Student: How does a nanobody grip a site where acidic loops run beside strands bearing leucine and isoleucine? It seems it must cover greasy patches while leaving the carboxylates with water or polar partners. The target is an unannotated protein from an unclassified Lentimonas, possibly just one domain of it.

Target sequence: MNTLKALLLIATALFLGGCASTPKSIAGNYALLSLTGSDATIDEPIIMHVRDTSIAGSGPVNQWQAPIEDDEIGQMITTRRAGPPNMMQFESDLISALEGSEFELDGRGKLTFTKKRKVTAVFQYVDVEPETSASKE

Starting nanobody: EVQLVESGGGLVQPGGSLRLSCTASGMTYRFNLMGWYRQAPGNQRELAATILNNGILIYADSVKGRFTISRDKNTVYLQMNSLKPEDTAVYYCHLFIITRSNKNPSYWGQGTQVTVSS

Predicted structure:
């Protein structure tokens, strides 16, 4: 009694029947621009990969992901590696900034996350290398 | 292979200016970030400034208004004005390749010393 069509119909119905209540089309790749209130430092950029119904990324210590539910970021799930205290603190701040946040993408590719009407994080749309890319020259 | 060559560091008095440059050779990637990180003795390496492939600039709060990053093709520059003793650090050029995965190649220069002292 498996209903693959039921899952597709639910997703299709949500997409067709409630544009305001369905995930906005923010699929793409984004670089972190700022993280509100964080004093911690990191030593590499943070890239977030956004799909139709989820976000995912890595760094500074762990891989992390969350679903996108009703135009909000759901519960964050992470790997559990230990790292330097300042990087662990930054990661904790980043997870807190994203989990339960609302988001808005502007016309210039700036993706802004807010909680309780305050900006918690800002990302910028970026182009990425093709998956099969090798040396181009 | 990608190689990064930095230059422009040195000793300067407080209030002075320096201009760092870094050229990436062996560069075959179109979508990447170039920037500058710094490391003072006893501290972790931290962002100073970076420039996204769409021209957006990112600065650490500690350098906003004093440092200006710019880029021309595979060369990135950091203009450092109103230098303070707290800016004393080794400055590293950084190249970050943006991929579809969680594994993004990262390249570092050997570093150039900036010393701000009277």
């Amino acid at each position: 009694m498996n209903t693959l069509k039921a899952l597709l119909l639910i997703a299709t119905a949500l997409f067709l029947g409630g544009c305001a209540s369905t995930p906005k089309s923010i699929a793409g790749n984004y670089a972190l621009l700022s993280l509100t209130g964080s004093d911690a430092t990191i030593d590499e950029p943070i890239i977030m990969h956004v799909r139709d119904t989820s976000i995912a990324g890595s760094g500074p210590v762990n891989q992390w992901q969350a679903p996108i539910e009703d135009d909000e970021i759901g519960q964050m799930i992470t790997t559990r590696r230990a790292g330097p205290p300042n990087m662990m603190q930054f990661e904790s701040d980043l997870i807190s900034a994203l989990e339960g946040s609302e988001f808005e993408l502007d016309g210039r590719g700036k993706l802004t996350f807010t909680k309780k009407r305050k900006v918690t994080a800002v990302f910028q749309y970026v182009d990425v290398e093709p998956e099969t890319s090798a040396s181009k020259e | 292979e990608v190689q990064l060559v930095e230059s422009g560091g040195g000793l300067v008095q407080p209030g002075g200016s320096l201009r760092l440059s870094c050229t990436a050779s062996g560069m075959t990637y179109r979508f990447n970030l170039m920037g500058w990180y710094r490391q003072a003795p006893g501290n972790q390496r931290e962002l100073a400034a970076t420039i996204l492939n769409n021209g957006i600039l990112i600065y650490a709060d500690s350098v906003k208004g004093r440092f200006t990053i710019s880029r021309d093709k595979n060369t990135v520059y950091l203009q450092m004005n109103s230098l303070k003793p707290e800016d004393t650090a080794v400055y590293y050029c950084h190249l970050f390749i943006i991929t579809r995965s969680n594994k993004n190649p990262s390249y570092w220069g050997q570093g150039t010393q900036v010393t701000v002292s009277s």

Tutor: Every structure and every shift in binding we discuss is a computed prediction, with no measurement behind it. Residues are numbered sequentially along each chain, not by an antibody scheme. In the starting model, CDR1 lies along target D127 to E129, CDR2 covers target L33 and Q124, and CDR3 reaches across target E44, P45, I47, H49 and V128.

Student: What happens with the binder changes T28Y, N53L and F96A?

Tutor: T28 has no stable contact, N53 grazes target V126 and D127, and F96 in CDR3 rests on target P45 and I47. The candidate is predicted to impair binding severely, and no reliable pose emerges. Losing the ring probably uncovers a hydrophobic patch, although the other changes may contribute.

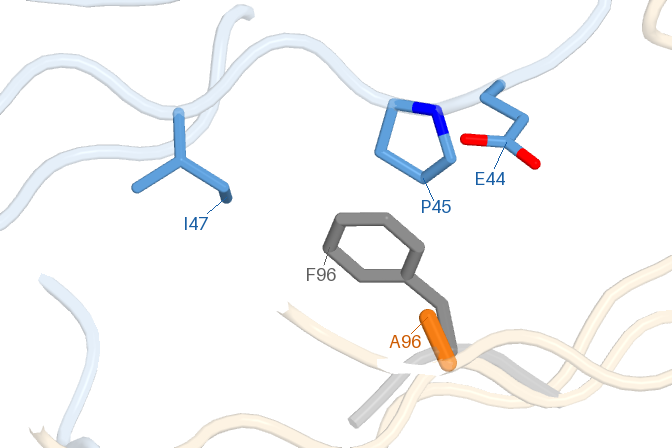
F96A is laid onto the earlier design's pose near target E44, P45 and I47, with the old side chain gray, the new one orange and target residues blue. Throughout, dashed lines are the polar contacts of just the one model drawn; the discussion ignores those that don't recur across predictions.

Student: And T99L alone, in CDR3?

Tutor: T99 only brushes target H49, V128 and E129. This change is predicted to improve binding, and the candidate becomes the current lead. Leucine lies against target E129, and binder R100 gains a backbone hydrogen bond to that residue's backbone. A closer fit here may outweigh the loss of binder S101's bond to target H49 and binder N102's contact with target S58.

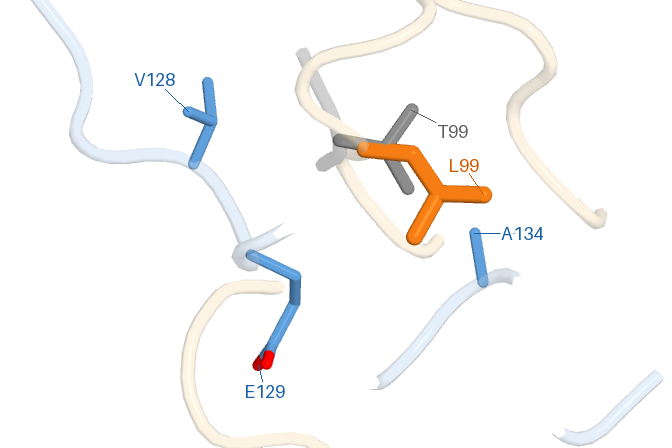
T99L is shown with target V128, E129 and A134.

Student: What about S106N, further along CDR3?

Tutor: S106 hydrogen-bonds to target E44. Asparagine is predicted to be very harmful here, leaving no dependable pose. It can also donate a hydrogen bond, so the contacts don't explain the result.

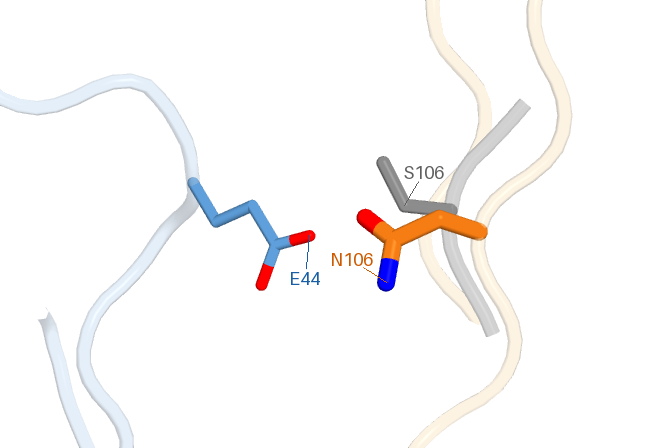
S106N is shown with target E44.

Student: How does N102G fare?

Tutor: In the current lead, this CDR3 asparagine skims target I47, G57 and S58. The change is predicted to impair binding. Glycine just reaches target H49, while binder S101 gains a hydrogen bond to target E131 and framework Q44 leaves target N86. Without a side chain, the loop may be looser and cover less surface.

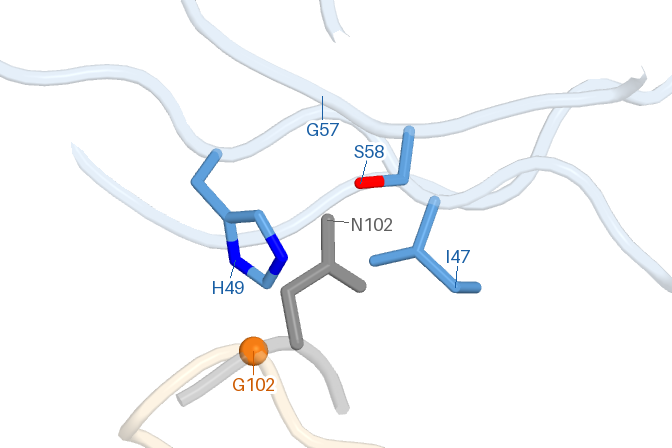
N102G is shown with target I47, H49, G57 and S58.

Student: Suppose F31A, L99P and N104T come together.

Tutor: F31 in CDR1 lies across target D127, V128 and E129, with a backbone hydrogen bond to E129. L99 also meets target E129, and N104 grazes target I47. The combination is predicted to impair binding greatly, with no trustworthy pose. Alanine removes a broad contact and proline restricts the backbone, so either could be responsible.

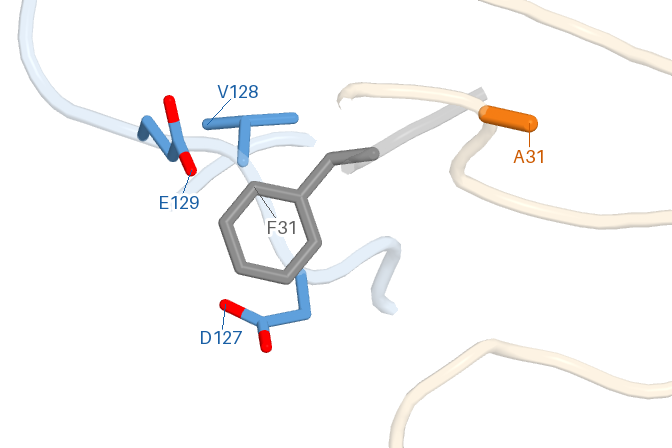
F31A is shown with target D127, V128 and E129.

Student: What does N102V do?

Tutor: N102 still lightly touches target I47, G57 and S58. Valine is predicted to be very harmful, and the binder cannot be placed with confidence. Branching right beside the backbone may suit this loop poorly.

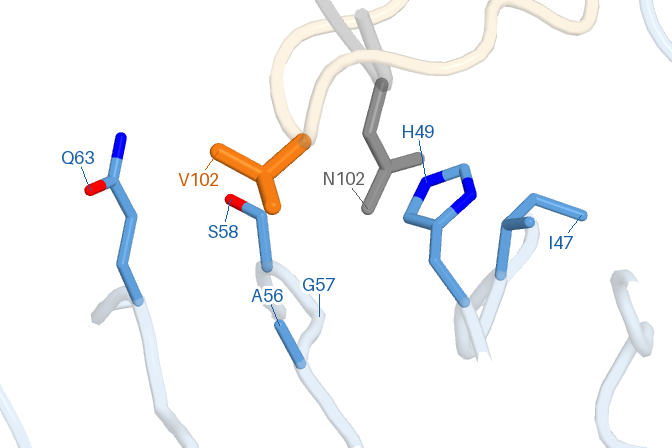
N102V is shown with target I47, H49, A56, G57, S58 and Q63.

Student: And I98L with N102G and N104Q?

Tutor: I98 in CDR3 nestles among target I47, V126 and V128 and bonds backbone to backbone with target E129. Both asparagines make only glancing contact. This candidate is predicted to impair binding sharply and has no reliable pose. N102G is already unfavorable alone, but the additional damage can't be assigned.

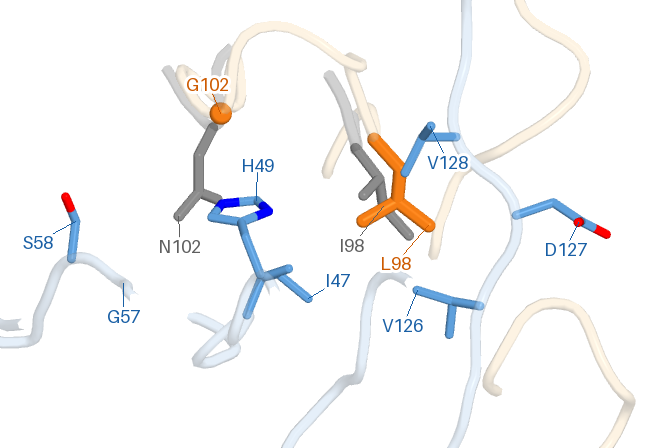
I98L and N102G are shown with target I47, H49, G57, S58, V126 and V128.

Student: What about F31Y, L33I and S106N?

Tutor: F31 covers target D127 to E129, binder L33 in CDR1 sits on target P45, and S106 bonds to target E44. Together the changes are predicted to be helpful, and all three join L99 in the current lead. Each new residue keeps its predecessor's contacts. Binder H94 and N102 now press against target E44 and S58 respectively, though some contacts go, including binder R100's backbone bond. Since S106N alone is so unfavorable, its effect apparently depends on the residues accompanying it.

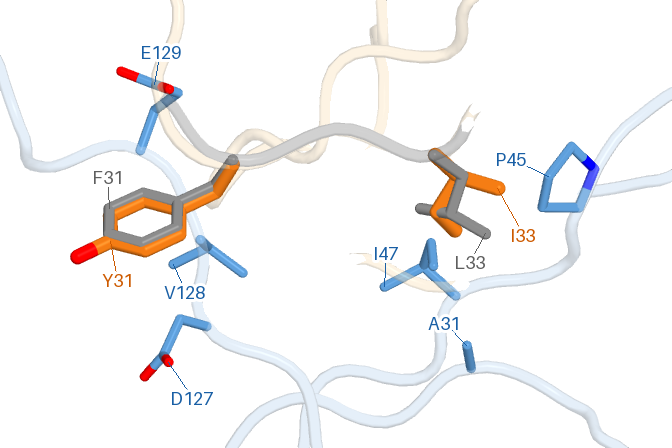
F31Y and L33I are shown with target P45, I47 and D127 to E129.

Student: How do Y31F, L52F and N102G compare with that?

Tutor: Y31 covers target D127 to E129, and L52 in CDR2 touches target A31 and Q124. N102 now hydrogen-bonds to target H49 and lies on G57 and S58. The set is predicted to impair binding. F31 keeps the ring's contacts and F52 meets target A31, L33 and V126, but G102 merely brushes target H49, and binder N53 loses its bond to target D127. Glycine is a plausible cause, given its effect alone.

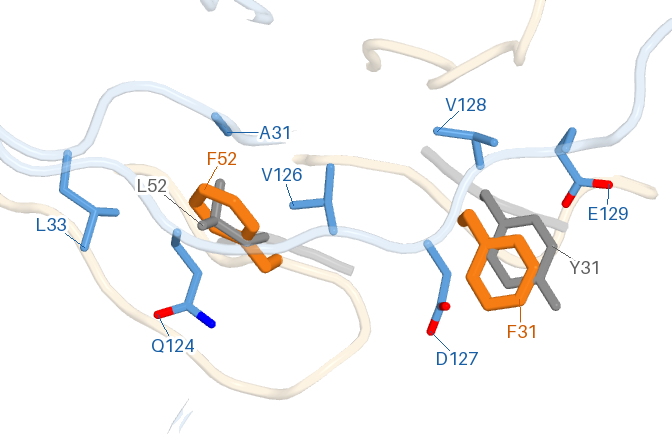
Y31F and L52F are shown with target A31, L33, Q124 and V126 to E129.

Student: And Y31F, I98L and K103R?

Tutor: Y31 and I98 both hold target V128 and E129, while K103 in CDR3 has no lasting contact. This candidate is predicted to leave binding about the same, so the current lead stays. F31 and L98 reproduce the old contacts, and R103 finds no steady partner, which may explain the tie.

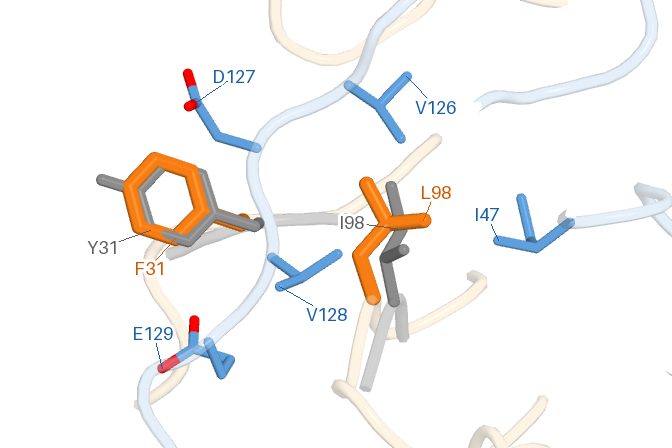
I98L and Y31F are shown with target I47 and V126 to E129.

Student: What follows from Y29F, N53P and I97G?

Tutor: Y29 in CDR1 leans on target E129, N53 in CDR2 hydrogen-bonds to the backbone of target D127, and I97 in CDR3 grazes target E129. The changes are predicted to be very harmful, with no dependable pose. Proline cannot donate that bond, and both proline and glycine could reshape their loops.

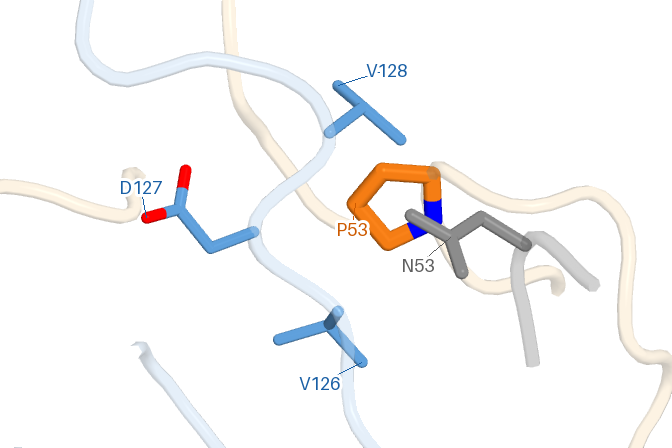
N53P is shown with target V126, D127 and V128.

Student: What about I56L, I97F and N102G?

Tutor: I56 in CDR2 contacts target Q124, I97 skims target E129, and N102 engages target H49, G57 and S58. This combination is predicted to impair binding severely, and its placement is uncertain. Glycine presumably gives up those contacts, and a bulky ring at 97 might also disturb CDR3.

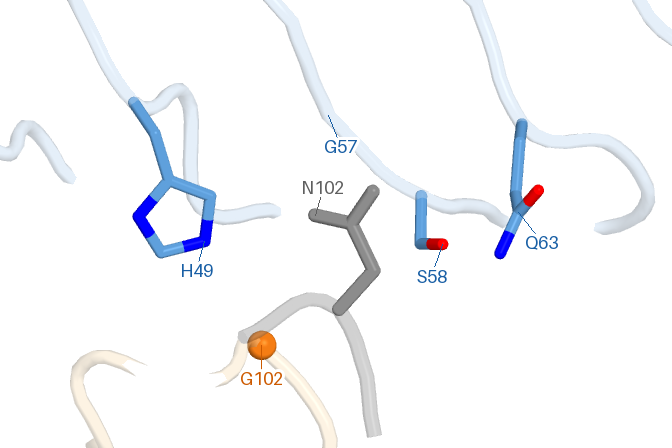
N102G is shown with target H49, G57, S58 and Q63.

Student: And Y31N, I33V and N53S?

Tutor: Y31 spans target D127 to E129, I33 rests on target P45, and N53 bonds to target D127. The candidate is predicted to be very harmful to binding, with no convincing pose. All three side chains shrink. Losing the ring is a reasonable suspect, as with F31A, but neither candidate isolates it.

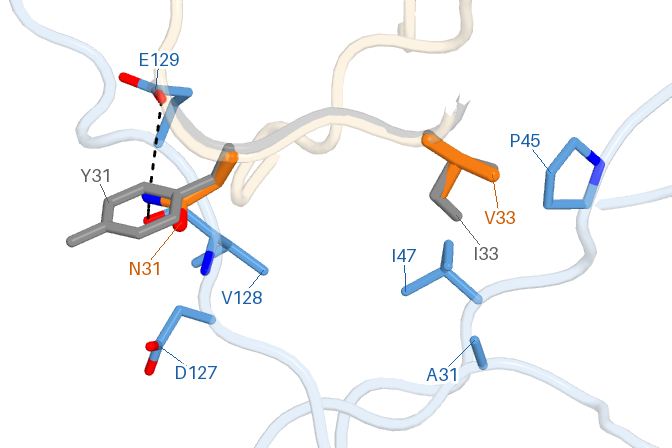
Y31N and I33V are shown with target P45, I47 and D127 to E129.

Student: How about Y31F, N104T and N106S?

Tutor: Y31 covers that same stretch, N104 brushes target I47, and N106 bonds to target E44. These changes are predicted to impair binding greatly, leaving no reliable pose. F31 and S106 both occur in earlier leads, so N104T may be at fault, or the reversions may fit poorly with binder I33.

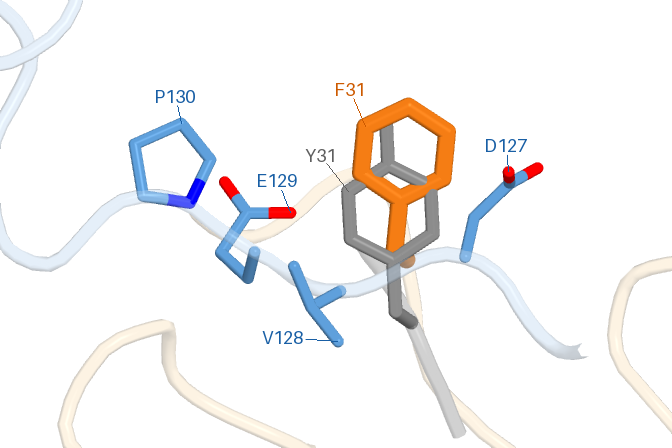
Y31F is shown with target D127, V128, E129 and P130.

Student: What happens with Y31F, I56T and I98L?

Tutor: Y31 lies over target D127 to E129, I56 meets target Q124, and I98 sits among target I47, V126 and V128. The trio is predicted to improve binding and enters the current lead. F31 and L98 preserve their contacts, while T56 only grazes target L33 and Q124. The tied candidate has K103R in place of I56T, so either threonine helps or arginine masks a gain. The contacts don't settle which.

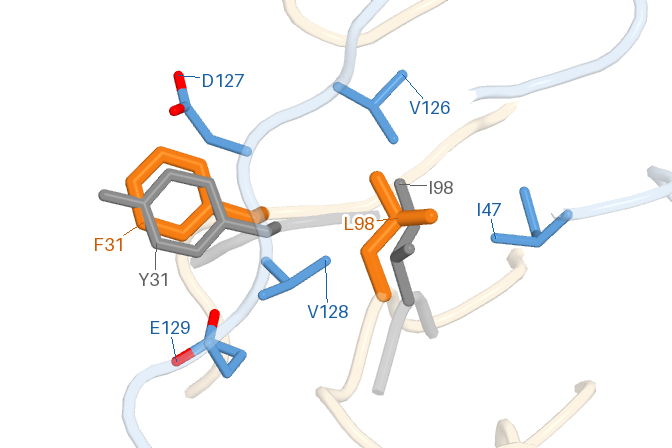
I98L and Y31F are shown with target I47 and V126 to E129.

Student: And N53S, L99T and N102L?

Tutor: In the current lead, N53 just skims target V126 and D127, L99 lies against target E129, and N102 bonds to target H49. The changes are predicted to be helpful, and all are carried forward. S53 has no stable contact, T99 meets target A134, and L102 spreads over target A56, G57, S58 and Q63. Binder S101 regains its backbone bond to target H49, although binder L52 and W108 lose contact with target A31 and D43 respectively. Leucine may cover a surface that glycine and valine are too short for, but it cannot take sole credit.

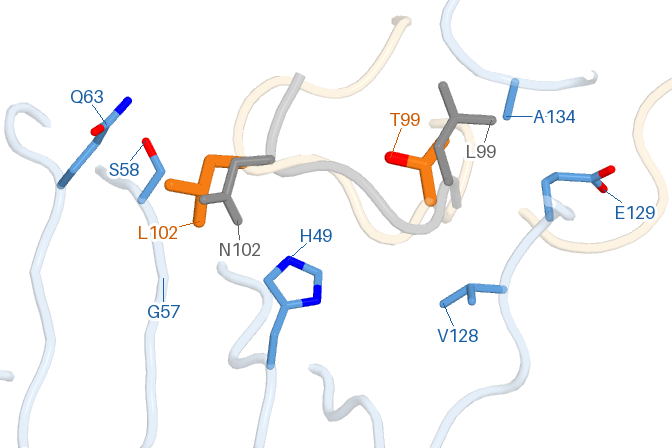
N102L and L99T are shown with target H49, G57, S58, Q63, E129 and A134.

Student: What about T99L, K103R and N104Q?

Tutor: T99 touches target A134, while K103 and N104 have no steady partners. This candidate is predicted to impair binding. L99 contacts target E129 and A134, Q104 grazes target H49, and R103 comes near the like charge of target R81. Binder L102 also loses target S58. Repulsion or a shifted loop could explain the result, though no change is isolated.

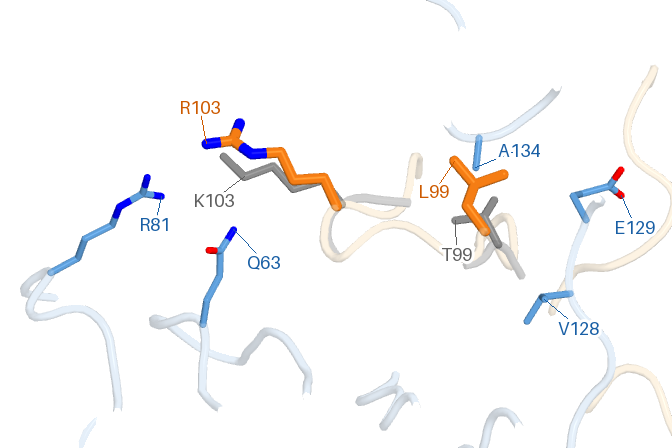
T99L and K103R are shown with target Q63, R81, V128, E129 and A134.

Student: Which design comes out best overall?

Tutor: The one carrying L33I, N53S, I56T, I98L, N102L and S106N, with positions 31 and 99 back at their starting residues. Together these changes are predicted to improve binding greatly over the start, and the interface is modelled with confidence.

Its sequence: EVQLVESGGGLVQPGGSLRLSCTASGMTYRFNIMGWYRQAPGNQRELAATILSNGTLIYADSVKGRFTISRDKNTVYLQMNSLKPEDTAVYYCHLFILTRSLKNPNYWGQGTQVTVSS

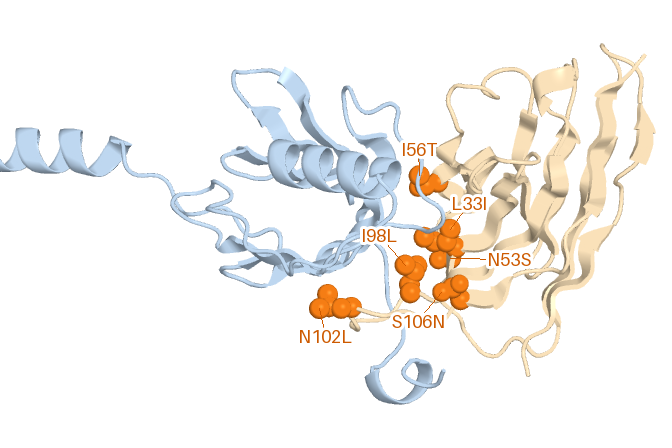
The whole final complex shows the target in pale blue and the binder in pale orange, with side chains that differ from the start as orange spheres.

Student: So what does this target want from a binder?

Tutor: The predictions favor an aromatic ring at binder position 31 over target D127 to E129, and leucine or isoleucine at 98 against target I47, V126 and V128, both positions making backbone hydrogen bonds to target E129. Every lead also covers target P45 with F96 and an aliphatic residue at 33. At 102, the best design lays leucine across target A56 to S58 and Q63, while asparagine offers a polar alternative that can bond to target H49. The choice of leucine or threonine at 99, and of serine or asparagine at 106, appears to depend on the rest of the binder.

The predictions disfavor glycine or valine at 102. Less certainly, because these changes come only in groups, they argue against removing the rings at 31 and 96, introducing proline at 53 or 99, placing threonine at 104, and bringing an arginine close to target R81.